Engineer: The target is ribose-phosphate diphosphokinase from Desulfosarcina cetonica: MVGNVAGRDAVIFEDEISTGGTLISTIETLRAAGARTVHAGAVHGVLCGPAIERLRDAPIDSIVVTNTVHVAPAKRLDKLTVLTVAPLFASAIERIHSGESVGALFE

The starting design is a 73-residue minibinder: RPVIVNEMLAARLRPDRFVVAVSRPITEEKIRAGLLLFLAFKEIEEEDEEIDSETREERFAELAEGIRRFLRQ

Modelled complex:
Amino acid sequence: MVGNVAGRDAVIFEDEISTGGTLISTIETLRAAGARTVHAGAVHGVLCGPAIERLRDAPIDSIVVTNTVHVAPAKRLDKLTVLTVAPLFASAIERIHSGESVGALFE
Amino acid sequence: RPVIVNEMLAARLRPDRFVVAVSRPITEEKIRAGLLLFLAFKEIEEEDEEIDSETREERFAELAEGIRRFLRQ
């Protein structure tokens, strides 16, 4: 399925950001398609190699990672937020394991 | 296969990534909630390496639909 992001806000969800290369490519695609704002959320913020330099310069409005991978102070950026996720994560796992709908977590 | 909300270019995205586009402003709170759900799904998938690909796709689609519904609010 193909979507239209022109004039809309877009959020990219990934399992991890390592060197940032594929994330940068996705950001550029969304901007070229006319996205008004671009945001990213990734489960693991590995952030190795040129990742921080790439993300600092990238046309992305905000980036969120979790504390599943330690993010050293030297890797922090104003656009980067690191979430502590343990309590909500445990609740979500219980619901998925029991076969319950994950939609209830949004209520 | 990733699930795309609001007519994104799904064929250009990797299987472990999807994009949600909405007409209403995205807030940090909504990104946090969506990411926490995505995190929970990924951690369960990693713990259950014996599930088949069809079951994995169903769980991924359920997660993506939950995120889509939340972001439309």

How does it sit?

Analyst: It has no reliably predicted position on the target. All structures and binding effects here come from computation, not laboratory measurement.

Engineer: Is the binder with V20→I and I26→Q predicted to bind more tightly?

Analyst: No, more weakly. Neither design docks convincingly, so contacts cannot explain these strand and loop mutations. The start remains our template, the best design so far.

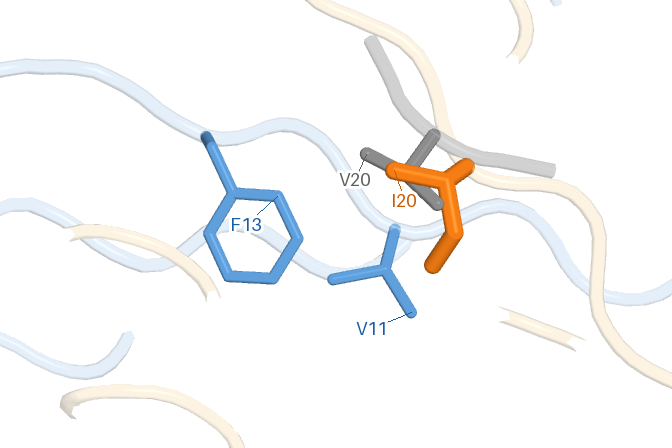
V20→I near target V11 and F13, with the old side chain gray, the new one orange and target residues blue. Dashes in these pictures mark polar contacts in a single prediction; the discussion ignores those that don't recur across predictions.

Engineer: What would you expect from A40→T and F70→Y?

Analyst: Roughly unchanged binding. Each adds a hydroxyl, in helices 2 and 3 respectively, but the pose stays uncertain. The template stands.

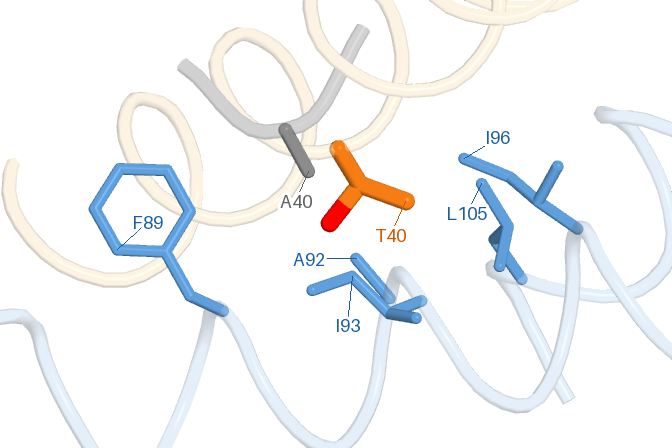
A40→T with target F89, I93 and L105.

Engineer: Say what G34→A does to the interaction.

Analyst: It greatly tightens the predicted interaction. A pose emerges, with the new methyl against target F13. Alanine probably both steadies helix 2 and supplies a nonpolar contact that glycine cannot. This becomes the template.

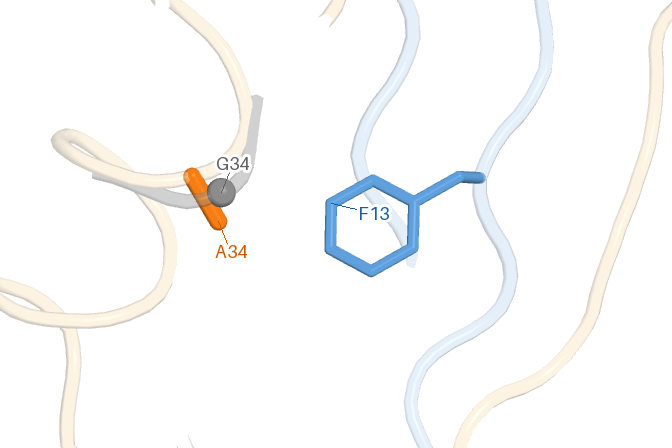
G34→A beside target F13.

Engineer: Does the variant with V5→I, L36→R and L37→I bind more tightly?

Analyst: Yes, in the prediction. In helix 1, I5 extends its reach from target M1 to V2 and V5. In helix 2, R36 keeps target L83 but loses F89, while I37 adds target L105 to F106. Broader hydrophobic coverage may help, though no mutation is isolated. All three carry forward.

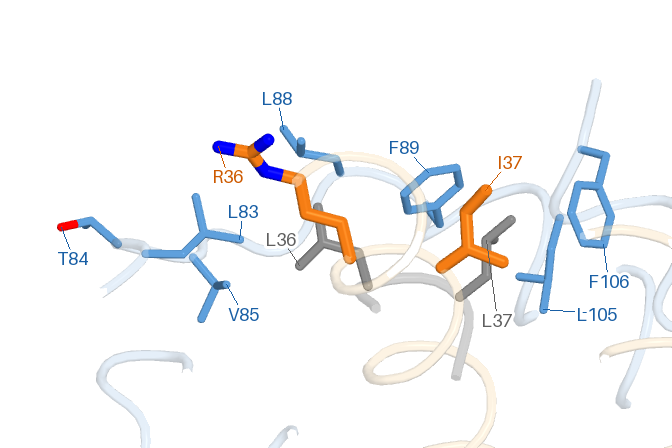
L37→I and L36→R with target L83, F89, L105 and F106.

Engineer: What should I expect from N6→D and E62→G?

Analyst: Likely weaker binding. Position 6 had little contact to lose. E62 hydrogen-bonded to target S101 and lay against V102; glycine only grazes V102 and may loosen helix 3. Both are dropped.

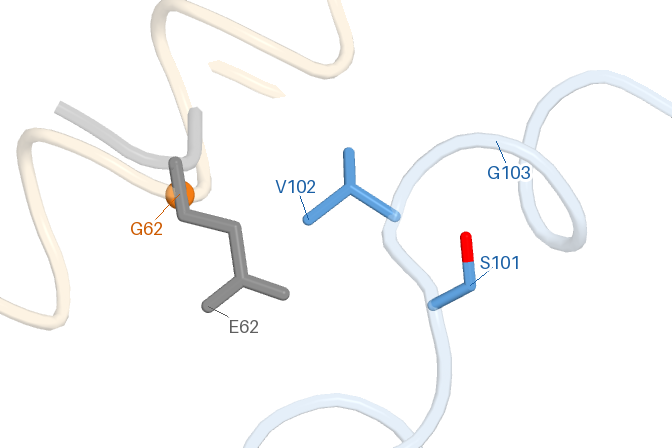
E62→G with target S101 and V102.

Engineer: What do P15→L and V19→I do?

Analyst: They tighten the modelled interaction and join the template. Loop position 15 makes no lasting contact either way, and strand residue I19 keeps target I12 and L30. Binder R17 gains a salt bridge to target E14, perhaps because removing proline lets the loop adjust.

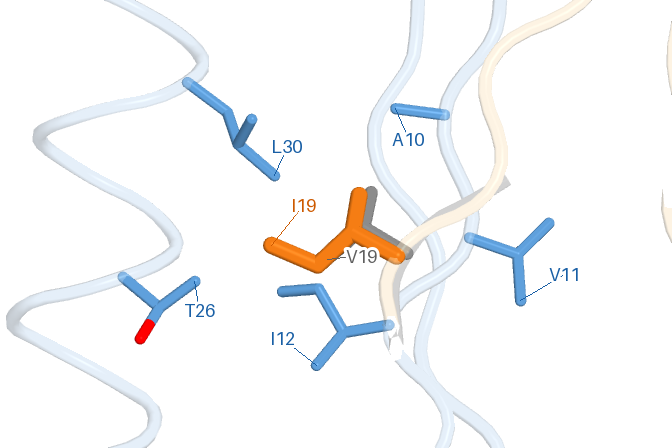
V19→I with target I12 and L30.

Engineer: Do I4→R, D16→E, E28→A and I31→T together give tighter binding?

Analyst: No, predicted binding is far weaker. Position 4 stays off the interface, but E16 loses a backbone hydrogen bond to target D15, and A28 loses a hydrogen bond to target T81. Polar T31 merely brushes target V11, H39 and V64, where isoleucine nestled. Any of these losses could matter; none of the mutations is kept.

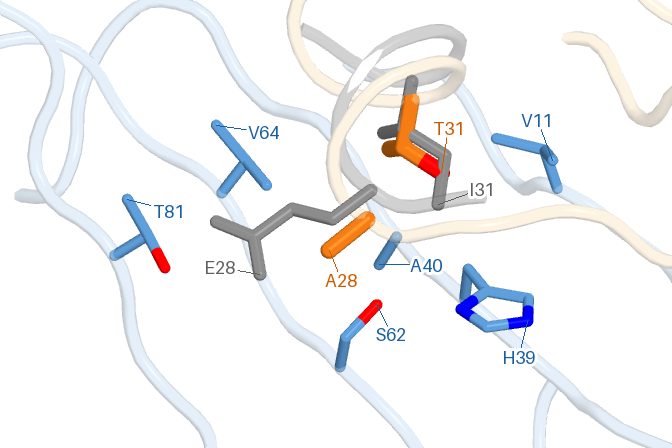
I31→T and E28→A with target V11, H39, V64 and T81.

Engineer: What would you expect from R1→S and I51→A?

Analyst: Probably stronger binding, so both are kept. Neither loop position holds the target before or after, and the contacts leave the gain unexplained.

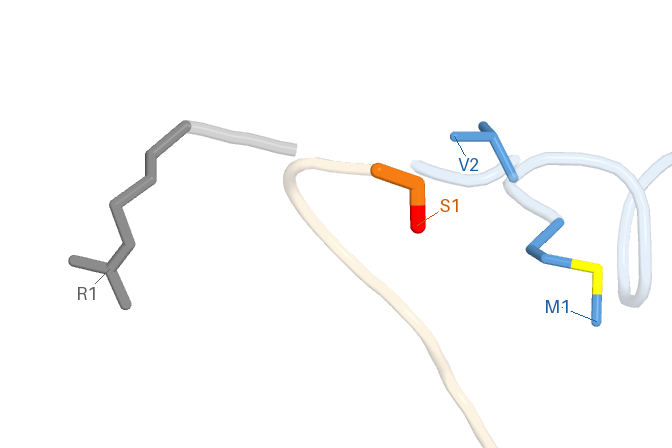
R1→S near target M1 and V2, with the old binder laid onto the new pose.

Engineer: Say what V20→I and I26→L do.

Analyst: They loosen the predicted interaction sharply. I20 preserves the backbone pairing with target V11 and contact with F13. L26 keeps target D9 but loses V11, and helix 2 sheds contacts too. Altered side-chain shapes may shift the helix. The template stays.

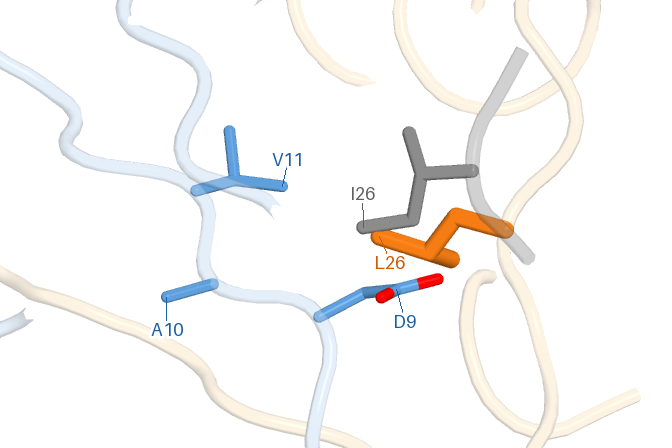
I26→L with target D9, A10 and V11.

Engineer: Is the variant with R17→I and L35→R tighter?

Analyst: No, it is computed to be much weaker, with no dependable pose, and is discarded. R17 hydrogen-bonded to target T26, which isoleucine's side chain cannot do. L35 lay across target G41 to V43 and V64 to T66, a largely nonpolar patch where burying a charge is probably costly.

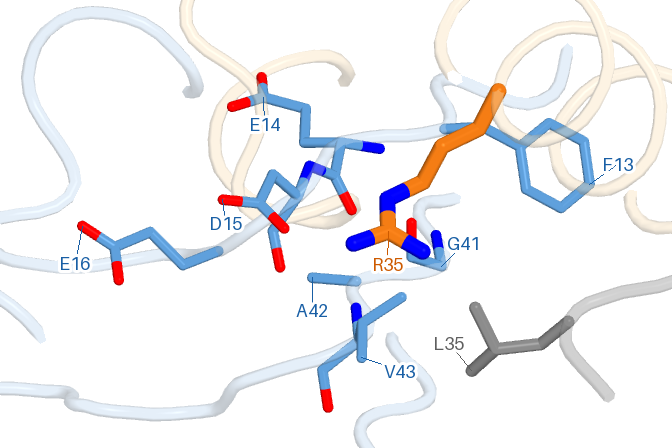
L35→R near target G41, A42 and V43, with the variant laid onto the earlier design's pose.

Engineer: What would I31→V and K42→L bring?

Analyst: Expect about the same binding. V31 keeps target V11 and V64 but releases H39, which binder I26 picks up. L42 still touches target D15 and V43 but cannot form lysine's salt bridge to D15. That bridge may be dispensable, or its loss offset. Neither mutation is adopted.

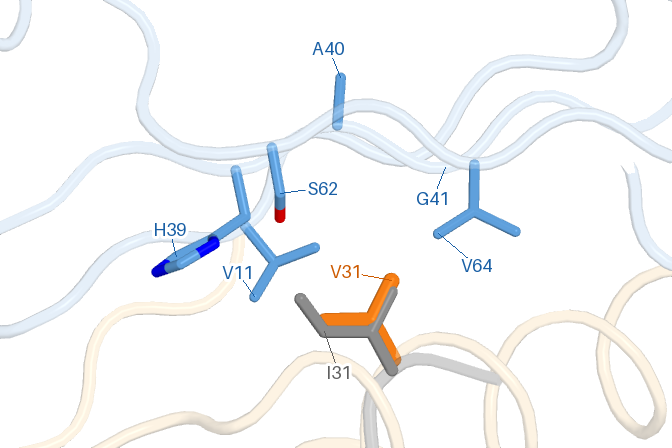
I31→V with target V11, H39 and V64.

Engineer: What does I67→F do?

Analyst: It greatly weakens the modelled interaction. From helix 3, isoleucine touched both target F13 and F106; phenylalanine reaches only F106. The rigid ring probably fits poorly between them, so I67 stays.

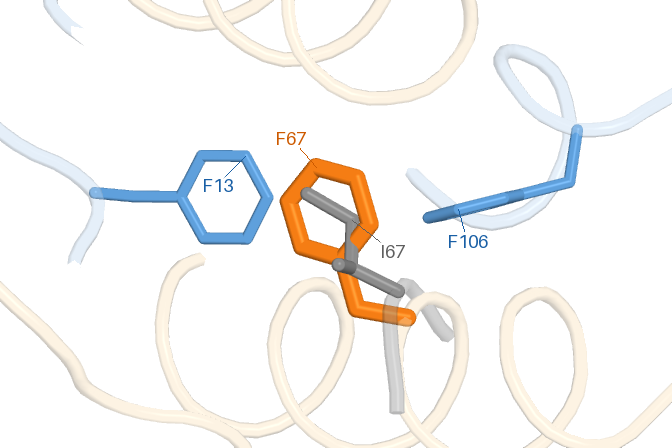
I67→F with target F13 and F106.

Engineer: Does the variant with E28→T, I31→V, R32→A and F38→V bind more tightly?

Analyst: Yes, it is predicted to, and becomes the template. All four shrink helix 2 side chains. T28 gives up the hydrogen bond to target T81, V31 and A32 keep their partners, and V38 retains target F13 but releases E14 and V43. Meanwhile, binder R14 gains a salt bridge to target E16, and L15 a backbone hydrogen bond to target D15. Less bulk may let that loop resettle.

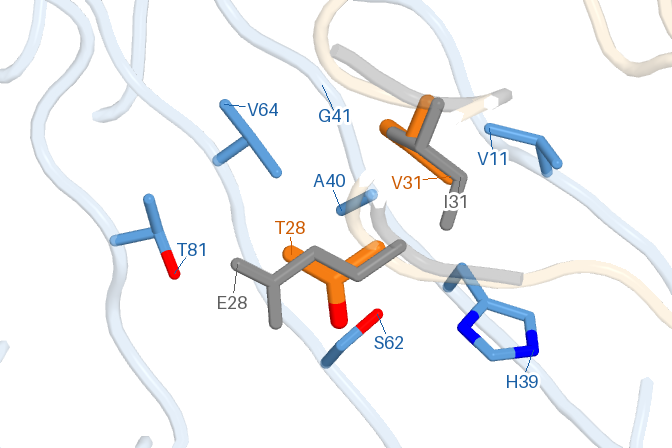
I31→V and E28→T with target V11, H39, V64 and T81.

Engineer: What would you expect from A21→L, V31→G, A40→G and L71→A?

Analyst: Much weaker binding, most likely, as the pose becomes unreliable. A21 fitted against target V5 and R8, where leucine may crowd. V31 and L71 both covered target V11, and A40 only skimmed target L105. Stripping nonpolar bulk and adding glycines to helix 2 could each hurt. The template holds.

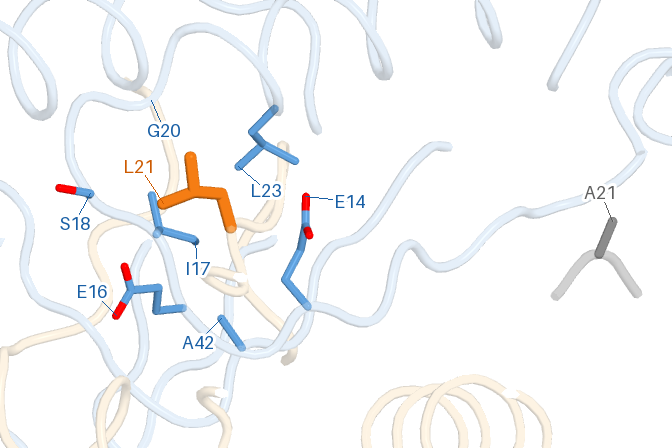
A21→L near target E14, E16 and L23, with the variant laid onto the earlier design's pose.

Engineer: Say what L15→K and R36→I do.

Analyst: They loosen the predicted interaction greatly and are not kept. K15 loses the backbone hydrogen bond to target D15, and neighboring R14 loses its salt bridge. I36 adds target V85 and L88 to L83 but forfeits arginine's hydrogen bond to the target T84 backbone. The extra hydrophobic contact apparently cannot compensate.

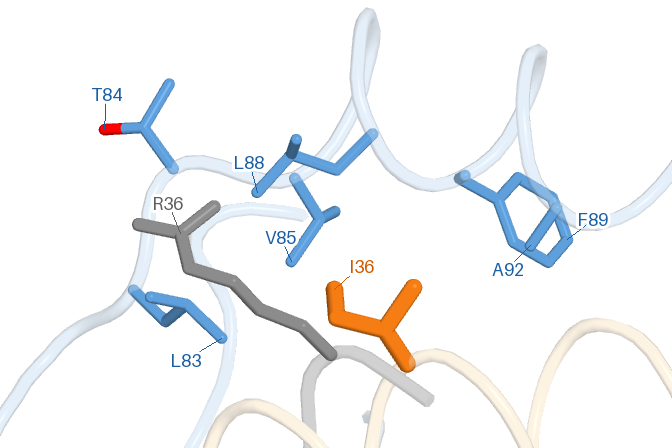
R36→I with target L83, T84, V85 and L88.

Engineer: Do R17→L, F18→L and I26→L tighten binding?

Analyst: No, predicted binding is weaker. L18 keeps its backbone pairing with target F13, and L26 adds target A10. L17, however, loses the salt bridge to target E14 and the hydrogen bond to T26, a plausible cause, though not isolated. The template stays.

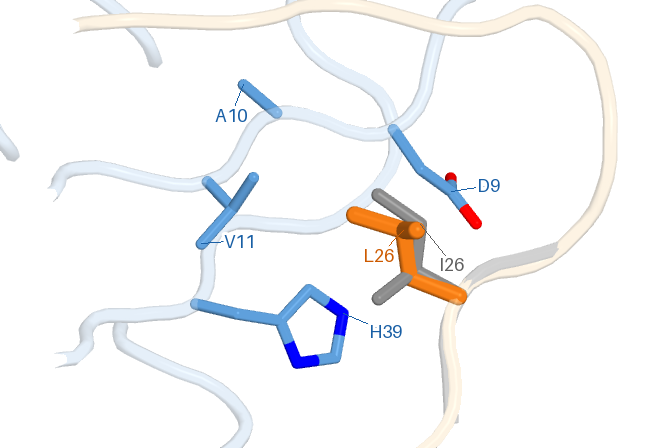
I26→L with target D9, A10, V11 and H39.

Engineer: Which design is best overall?

Analyst: The one completed by E28→T, I31→V, R32→A and F38→V. It has a confident interface and is predicted to bind far better than the start: SPVIINEMLAARLRLDRFIVAVSRPITTEKVAAALRIVLAFKEIEEEDEEADSETREERFAELAEGIRRFLRQ

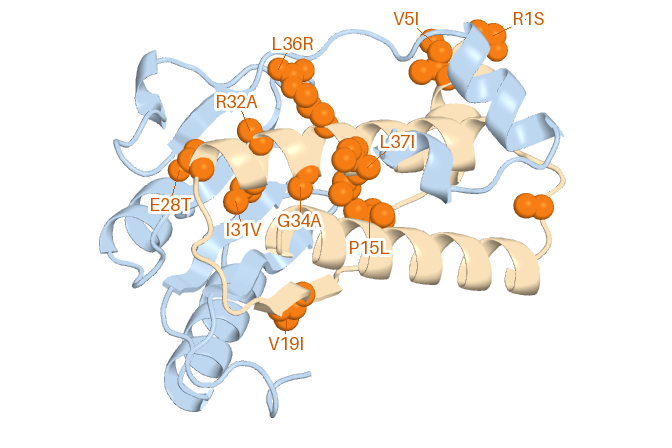
The final complex, with the target pale blue, the binder pale orange and side chains differing from the start as orange spheres.

Engineer: What does this target want from a binder?

Analyst: The predictions favor a strand whose F18, V20 and V22 pair by backbone with target F13, V11 and D9, flanked by well-fitted nonpolar side chains. Around target F13, they favor small A34 and aliphatic I67, the two choices tested singly. Support elsewhere comes from grouped mutations: valine or isoleucine at 31, leucine at 35 over target V43 and V64, and I37 against target L105 and F106.

They also favor polar partners at the edges: binder R14 for target E16, R17 for target E14 and T26, and R36 for the target T84 backbone. They disfavor glycine at 34 and an aromatic ring at 67. More tentatively, avoid other helix glycines, leucine at 26, polar or charged residues at 31 and 35, and hydrophobic replacements for R17 or R36.